A phenylalanine on a β-strand, flanked by loops and charged helical residues, marks this site on the target, a TF-B3 domain-containing protein. Every structure and binding effect described here is a computed prediction, not an experimental finding.

Target sequence: MSMISKQLTKSDIEKSLLMPTDSFGTFPVPFEGDPFFNVTAVDGTGKAWDFPCFVQPSEGIVSVGWLRFLSGKDVRAGDTVFLHRKPMDDGGGDLTASAKLKIEVKRKIRLMGEDIWAVLQ

Starting minibinder, 70 residues: NVLDEIDPDILKDIKNKFEDILKIAKNEDKAFELMDRLIEMYELSEEVAEELKKIFRKAIEEYFEERKKQ

Structure prediction before any mutation:
């Protein structure tokens, strides 16, 4: 899956970003007996973020610890996160290239009768 | 009590994951490690985080002590 989007709930911005386990088909599955794995994502400014993820397999969800990323961005319920894999970054065989994602949060703004997306940075 | 500052829904979410940690952890030291990582996920104030860690450490100790009796 090359791109995922989710309209954010109050829970997502106050606790952790909840995603179905199948949203991370390219992410490492945690080793047996450890519910954590990490995901690296690059934001629109080029800054890399490392997110701890907690897997609850019986519930089919992953909780992404992203509150540091949200700090200072004025993200609100109803905003939308976009998360997609960078498909063409395999120079030198670096394992981080296969795990890296791009992350953006956007807000839909009504302008002159049309909707536009504003990136929250 | 400093824990009154925490949103009850956040505390419930942490408790649910902590229960999973107790089921998964092979021993007391592993449970302490996973509990620390769990609490760090939530960006709590240092005071709240430390108080919650104290409570969960005691719960871990009691949980593994009871298993020794079996």
């Amino acid at each position: 899956m090359s791109m995922i989007s989710k309209q954010l709930t109050k829970s997502d911005i106050e606790k952790s970003l909840l995603m179905p386990t199948d949203s991370f088909g390219t992410f490492p599955v945690p080793f047996e007996g450890d519910p954590f794995f990490n995901v690296t994502a690059v934001d629109g400014t080029g800054k890399a973020w490392d997110f701890p993820c907690f897997v609850q397999p019986s519930e089919g969800i992953v909780s992404v610890g992203w509150l540091r990323f949200l700090s200072g961005k004025d993200v609100r319920a109803g905003d939308t996160v976009f998360l997609h894999r960078k498909p063409m970054d395999d120079g030198g065989g670096d394992l981080t290239a296969s795990a890296k994602l791009k992350i953006e949060v956007k807000r839909k703004i009504r302008l002159m009768g049309e909707d536009i997306w504003a990136v929250l940075q | 009590n400093v824990l009154d500052e925490i949103d009850p829904d956040i505390l419930k979410d942490i408790k649910n994951k902590f229960e999973d940690i107790l089921k998964i952890a092979k021993n007391e030291d592993k449970a302490f490690e996973l509990m620390d990582r769990l609490i760090e996920m939530y960006e709590l104030s240092e005071e709240v985080a430390e108080e919650l860690k104290k409570i969960f450490r005691k719960a871990i100790e009691e949980y593994f002590e009871e298993r020794k009796k079996q």

That phenylalanine is target Phe54. At the start, binder Lys17, Asp20 and Ile21 meet it from helix 1, and Met41 from helix 2. Binder Leu34 and Arg37 lie against target Phe36, while Glu43, in a loop, pairs with target Arg68. Each variant makes two swaps in the running best, initially this starting binder.

With Asp7 to His and Asp20 to Gln in place, predicted binding is about the same as for the running best. His7 removes a loop charge close to the like-charged target Glu14. Gln20 still touches target Phe54 but shifts its hydrogen bond from Gln56 to the Val55 backbone. Neither swap is kept.

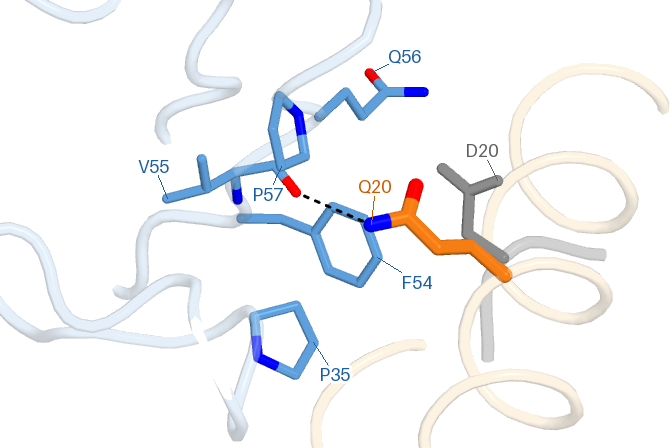
Asp20 to Gln, with the old side chain gray, the new one orange, and target residues including Phe54, Val55 and Gln56 blue. Here and below, any dashes link polar atoms that lie close in one sampled model; the description keeps to bonds found in a majority of the models.

Lys30 to His with Glu43 to Trp brings no real predicted change from the running best. Position 30, in helix 2, only grazes the target either way. Trp43 loses the salt bridge but still rests on target Leu67 and Arg68, so packing may compensate for charge. The starting binder stays.

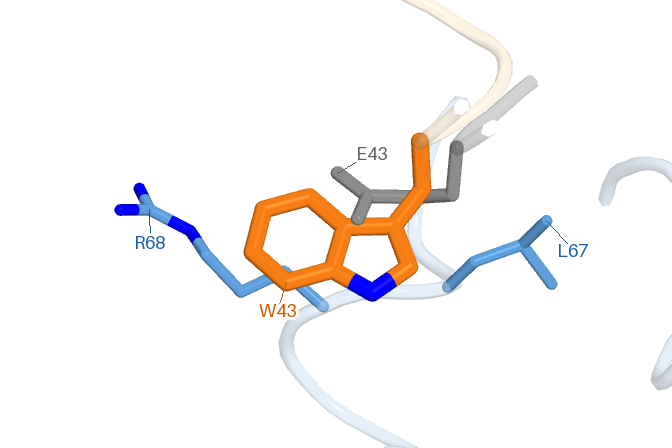
Glu43 to Trp beside target Leu67 and Arg68.

What Asp9 to Ile and Arg37 to Met do is reduce predicted binding. Asp9, in helix 1, hardly meets the target, whereas Arg37 forms a salt bridge with target Asp34 that methionine cannot make. That loss is a plausible cause, but the variant cannot be placed reliably, and it is dropped.

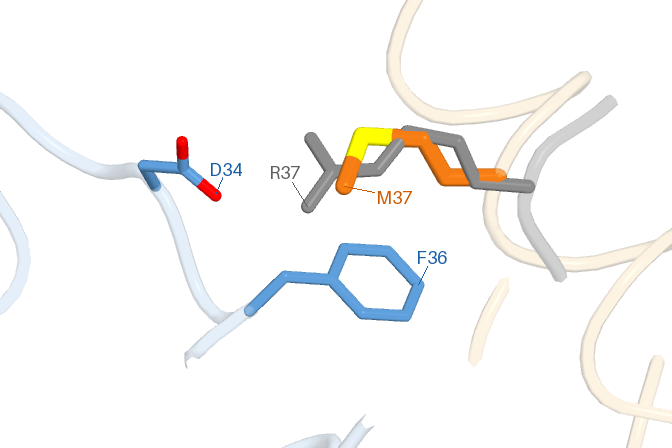
Arg37 to Met near target Asp34 and Phe36.

With Ile10 to Leu and Lys26 to Arg, modelled binding improves. Leu10, in helix 1, leans on target Lys15 as isoleucine does, and loop residue Arg26 just reaches target Glu32, where lysine has no steady contact. Charge attraction may help, though these small changes explain little. Both swaps carry forward.

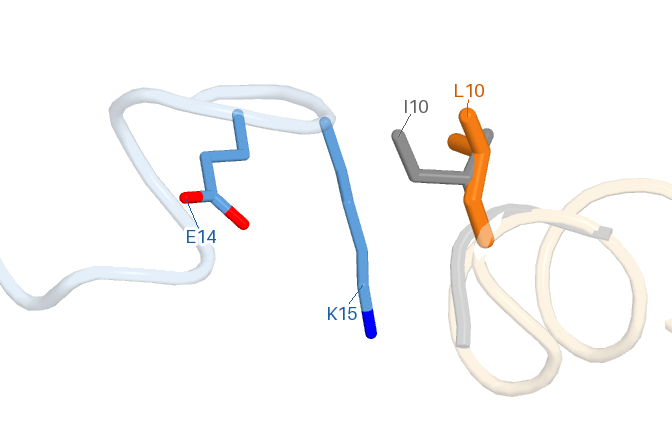
Ile10 to Leu beside target Glu14 and Lys15.

For the Leu34 to Gly and Met41 to Trp variant, predicted affinity falls sharply. No dependable bound structure emerges. Glycine removes the side chain covering target Pro35 and Phe36 and may loosen helix 2, while tryptophan may crowd methionine's place against target Phe54 and Ser63 through Gly65. Both are discarded.

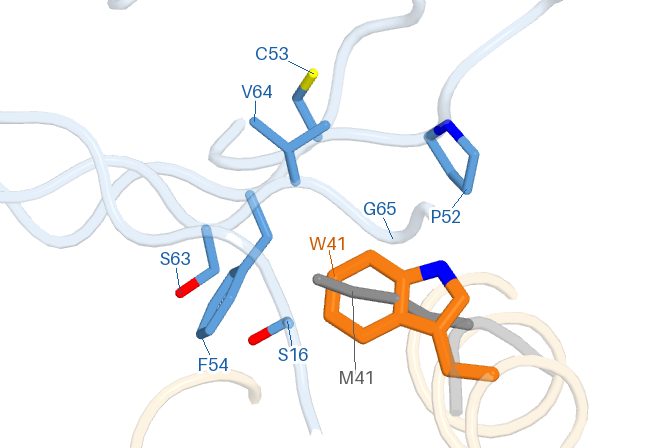
Met41 to Trp among target Pro52, Phe54, Ser63 and Gly65.

Next come Asp20 to Tyr and Met41 to Phe, and computed affinity is improved. Phe41 keeps methionine's contacts and adds target Ser16, Phe36, Pro52 and Cys53, suggesting that a flat ring fills this surface more completely. Tyr20 stays on target Phe54 and trades a hydrogen bond for packing against Pro35 and Gln56. The pair joins the running best with shared credit.

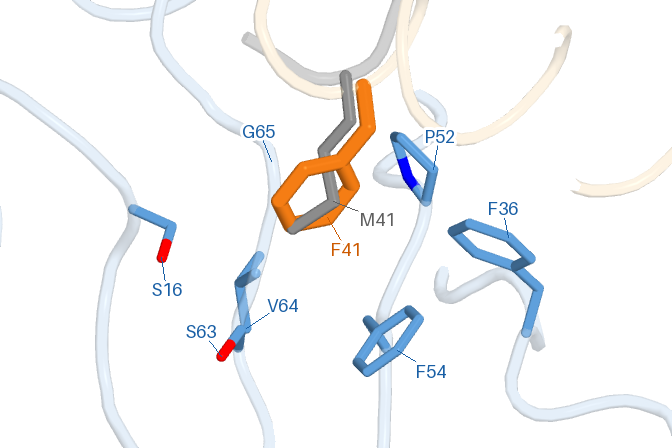
Met41 to Phe among target Ser16, Phe36, Pro52 and Phe54.

With Leu11 to Met and Phe41 to Met in place, predicted binding is weaker than for the running best. Position 11, in helix 1, has no lasting target contact either way. Returning to Met41 gives up target Ser16, Phe36 and Cys53, which supports the ring's value without quite isolating it. Leu11 and Phe41 stay.

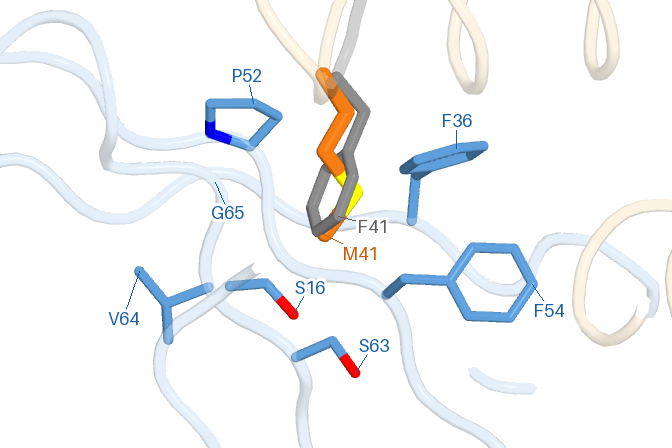
Phe41 to Met among target Ser16, Phe36, Pro52 and Phe54.

Leu10 to Lys with Phe41 to Asp is a large predicted regression from the running best. Without a trustworthy bound structure, we have only chemistry to go on. Lys10 would bring positive charge toward target Lys15, and Asp41 would replace a well-packed ring with a small charged group that is costly to strip of water. Neither is retained.

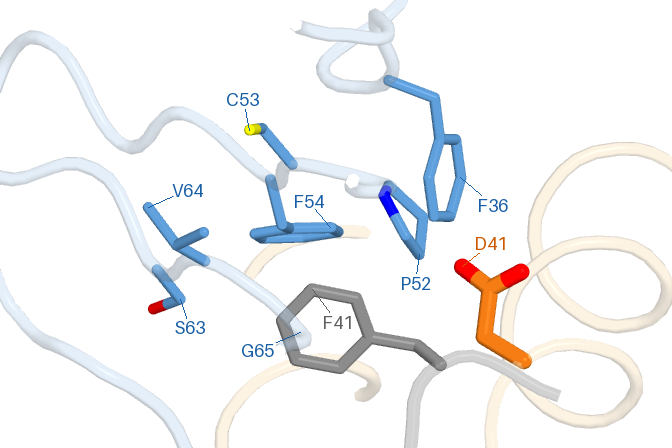
Phe41 to Asp near target Phe36, Pro52 and Phe54.

What Phe41 to Trp and Tyr42 to Ser do is greatly reduce modelled binding. Trp41 hydrogen-bonds to the target Pro52 backbone but loses Cys53, Val64 and Gly65. Its helix neighbour Ser42 gives up tyrosine's faint contact with target Lys15 and Leu67. Tryptophan may be too bulky, although both of its appearances involve a second swap. The running best stands.

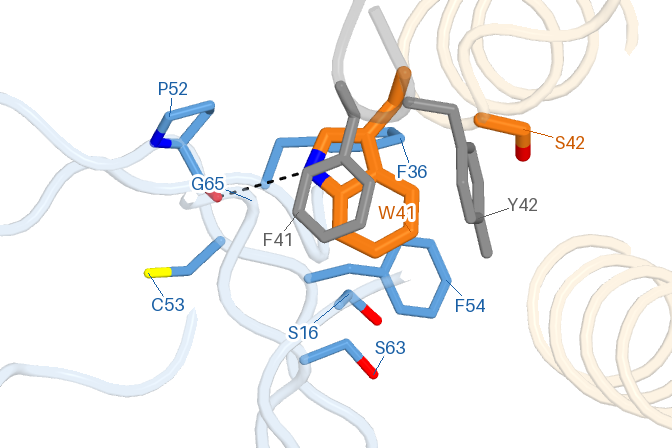
Phe41 to Trp and Tyr42 to Ser, with target Phe36, Pro52 and Phe54.

With Lys30 to His and Tyr42 to Phe, predicted binding deteriorates severely. In the running best, Lys30 now forms a salt bridge with target Asp34, which His30 loses. That bridge is absent from the starting binder, perhaps explaining why histidine is tolerated there. Phe42 only brushes target Leu67, and its missing hydroxyl could also matter. Both swaps are dropped.

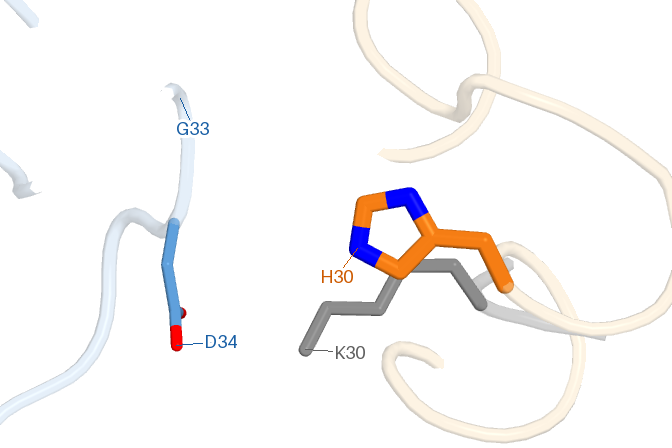
Lys30 to His near target Gly33 and Asp34.

For the Lys17 to Met and Lys30 to Gln variant, expected affinity falls steeply. Met17 still lies on target Phe54 but lacks lysine's charged tip. Gln30 forfeits the bridge to target Asp34, and binder Leu38 slips off target Phe36. Either swap could be responsible, and both lysines stay.

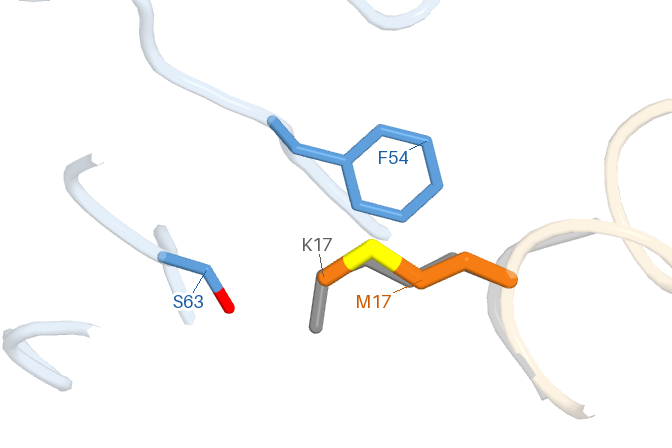
Lys17 to Met beside target Phe54 and Ser63.

Next come Phe18 to Ala and Leu34 to Gln, and predicted affinity is improved. Gln34 leaves target Phe36, keeps Pro35 and hydrogen-bonds to the Gly33 backbone, so an amide seems to suit this target loop. Position 18, in helix 1, makes no steady target contact before or after. Notice that binder Lys30 loses its salt bridge here too, so that bridge cannot be essential in every setting. Both swaps carry forward.

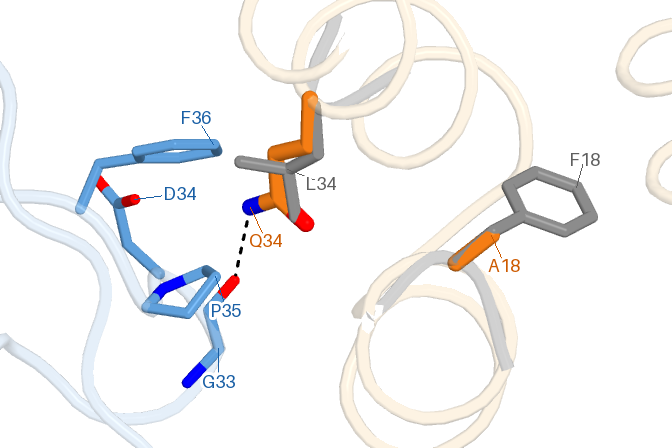
Leu34 to Gln and Phe18 to Ala, with target Gly33 through Phe36.

With Tyr20 to Leu and Phe64 to Tyr in place, computed binding is stronger than for the running best. Leu20 lets go of target Pro35 but holds Phe54 and Gln56, suggesting that a ring is unnecessary here. Position 64, in helix 3, remains outside the interface, while binder Gln34 gains contact with target Asp34. The contacts do not clearly explain the gain, but both swaps are kept.

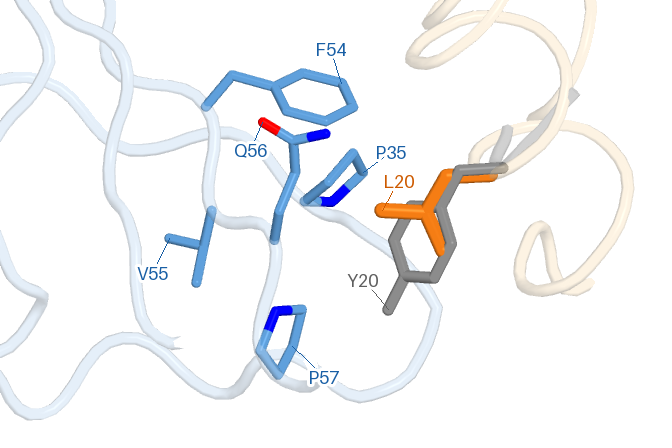
Tyr20 to Leu near target Pro35, Phe54 and Gln56.

Asp13 to Ile with Lys15 to Gln, both in binder helix 1, gives essentially no predicted change from the running best. Ile13 settles against target Lys15, which aspartate only skims, and binder position 15 has no steady partner either way. Elsewhere, binder Leu38 loses target Phe36, possibly offsetting the new contacts. Neither swap is adopted.

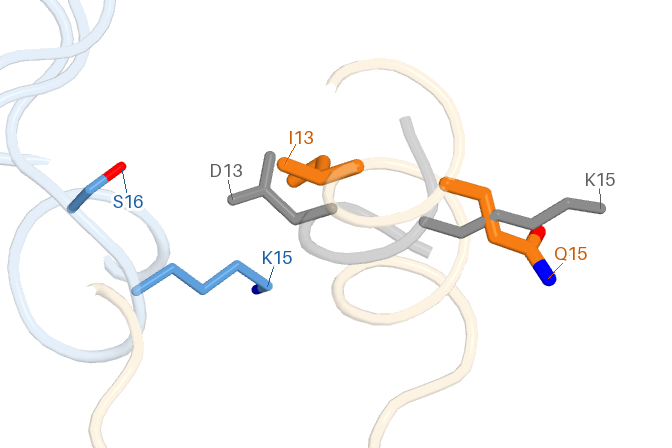
Binder Asp13 to Ile and Lys15 to Gln, with target Lys15 and Ser16.

What Asn27 to Ser and Asp36 to Glu do is leave predicted binding about as it was. These are mild swaps, in a loop and helix 2 respectively, and neither position engages the target before or after. The running best is unchanged.

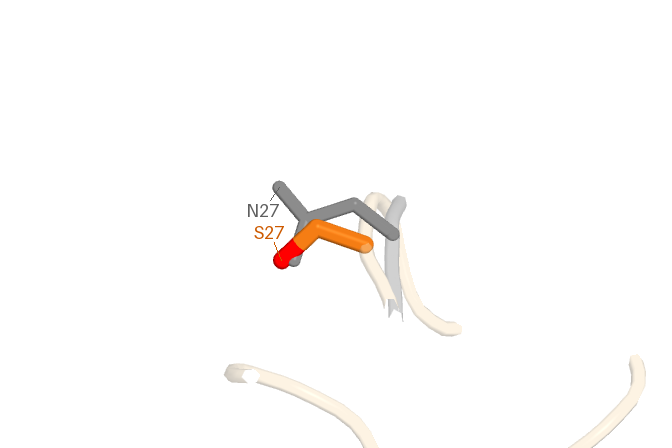
Asn27 to Ser, with no target residue close enough to draw.

With Asp9 to Gln and Gln34 to Met, modelled binding deteriorates greatly. Position 9 still only grazes target Lys15. Met34 touches target Asp34 and Pro35 but cannot donate glutamine's hydrogen bond to Gly33. Hydrogen bonds from binder Lys17 to target Ser63 and binder Arg37 to target Asn38 also vanish, so lost polar contacts are a likely cause. Both swaps are discarded.

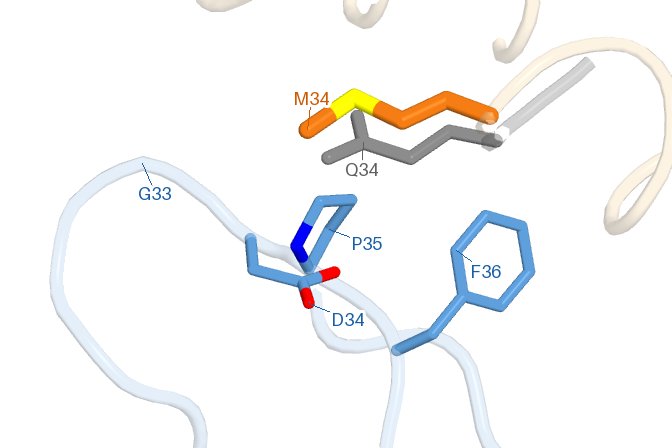
Gln34 to Met beside target Gly33 through Phe36.

The overall best is therefore the variant that introduces Leu20 and Tyr64, carrying Leu10, Ala18, Arg26, Gln34 and Phe41 from earlier steps. Its predicted binding is far better than the starting binder's, and its interface is modelled with confidence.

Final sequence: NVLDEIDPDLLKDIKNKAELILKIARNEDKAFEQMDRLIEFYELSEEVAEELKKIFRKAIEEYYEERKKQ

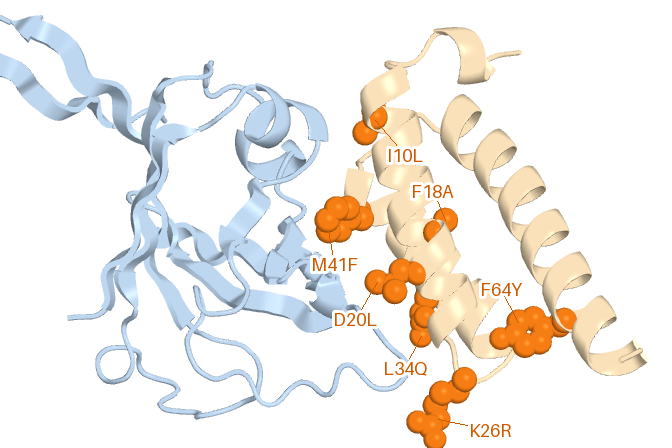
The final complex, with the target pale blue, the binder pale orange, and side chains that differ from the start as orange spheres.

The predictions favor a binder that surrounds target Phe54 with nonpolar packing, from Leu20, Ile21, Leu38 and Phe41. Position 41 reaches most widely, and variants with methionine, tryptophan or aspartate there all fare worse. At position 20, leucine appears sufficient.

Around this core, they favor matched polar groups: binder Gln34 bonding to the target Gly33 backbone, Lys17 to target Ser63, Arg37 to target Asn38, and Arg26 pairing with target Glu32. Binder Leu10 covers target Lys15, while position 43 seems to accept either glutamate or tryptophan against target Leu67 and Arg68. Since the swaps come in pairs, each preference is an inference. With that caution, the predictions advise against charge or extra bulk at binder position 41, glycine or methionine at 34, replacing Tyr42, and removing the positive side chains at 17, 30 and 37.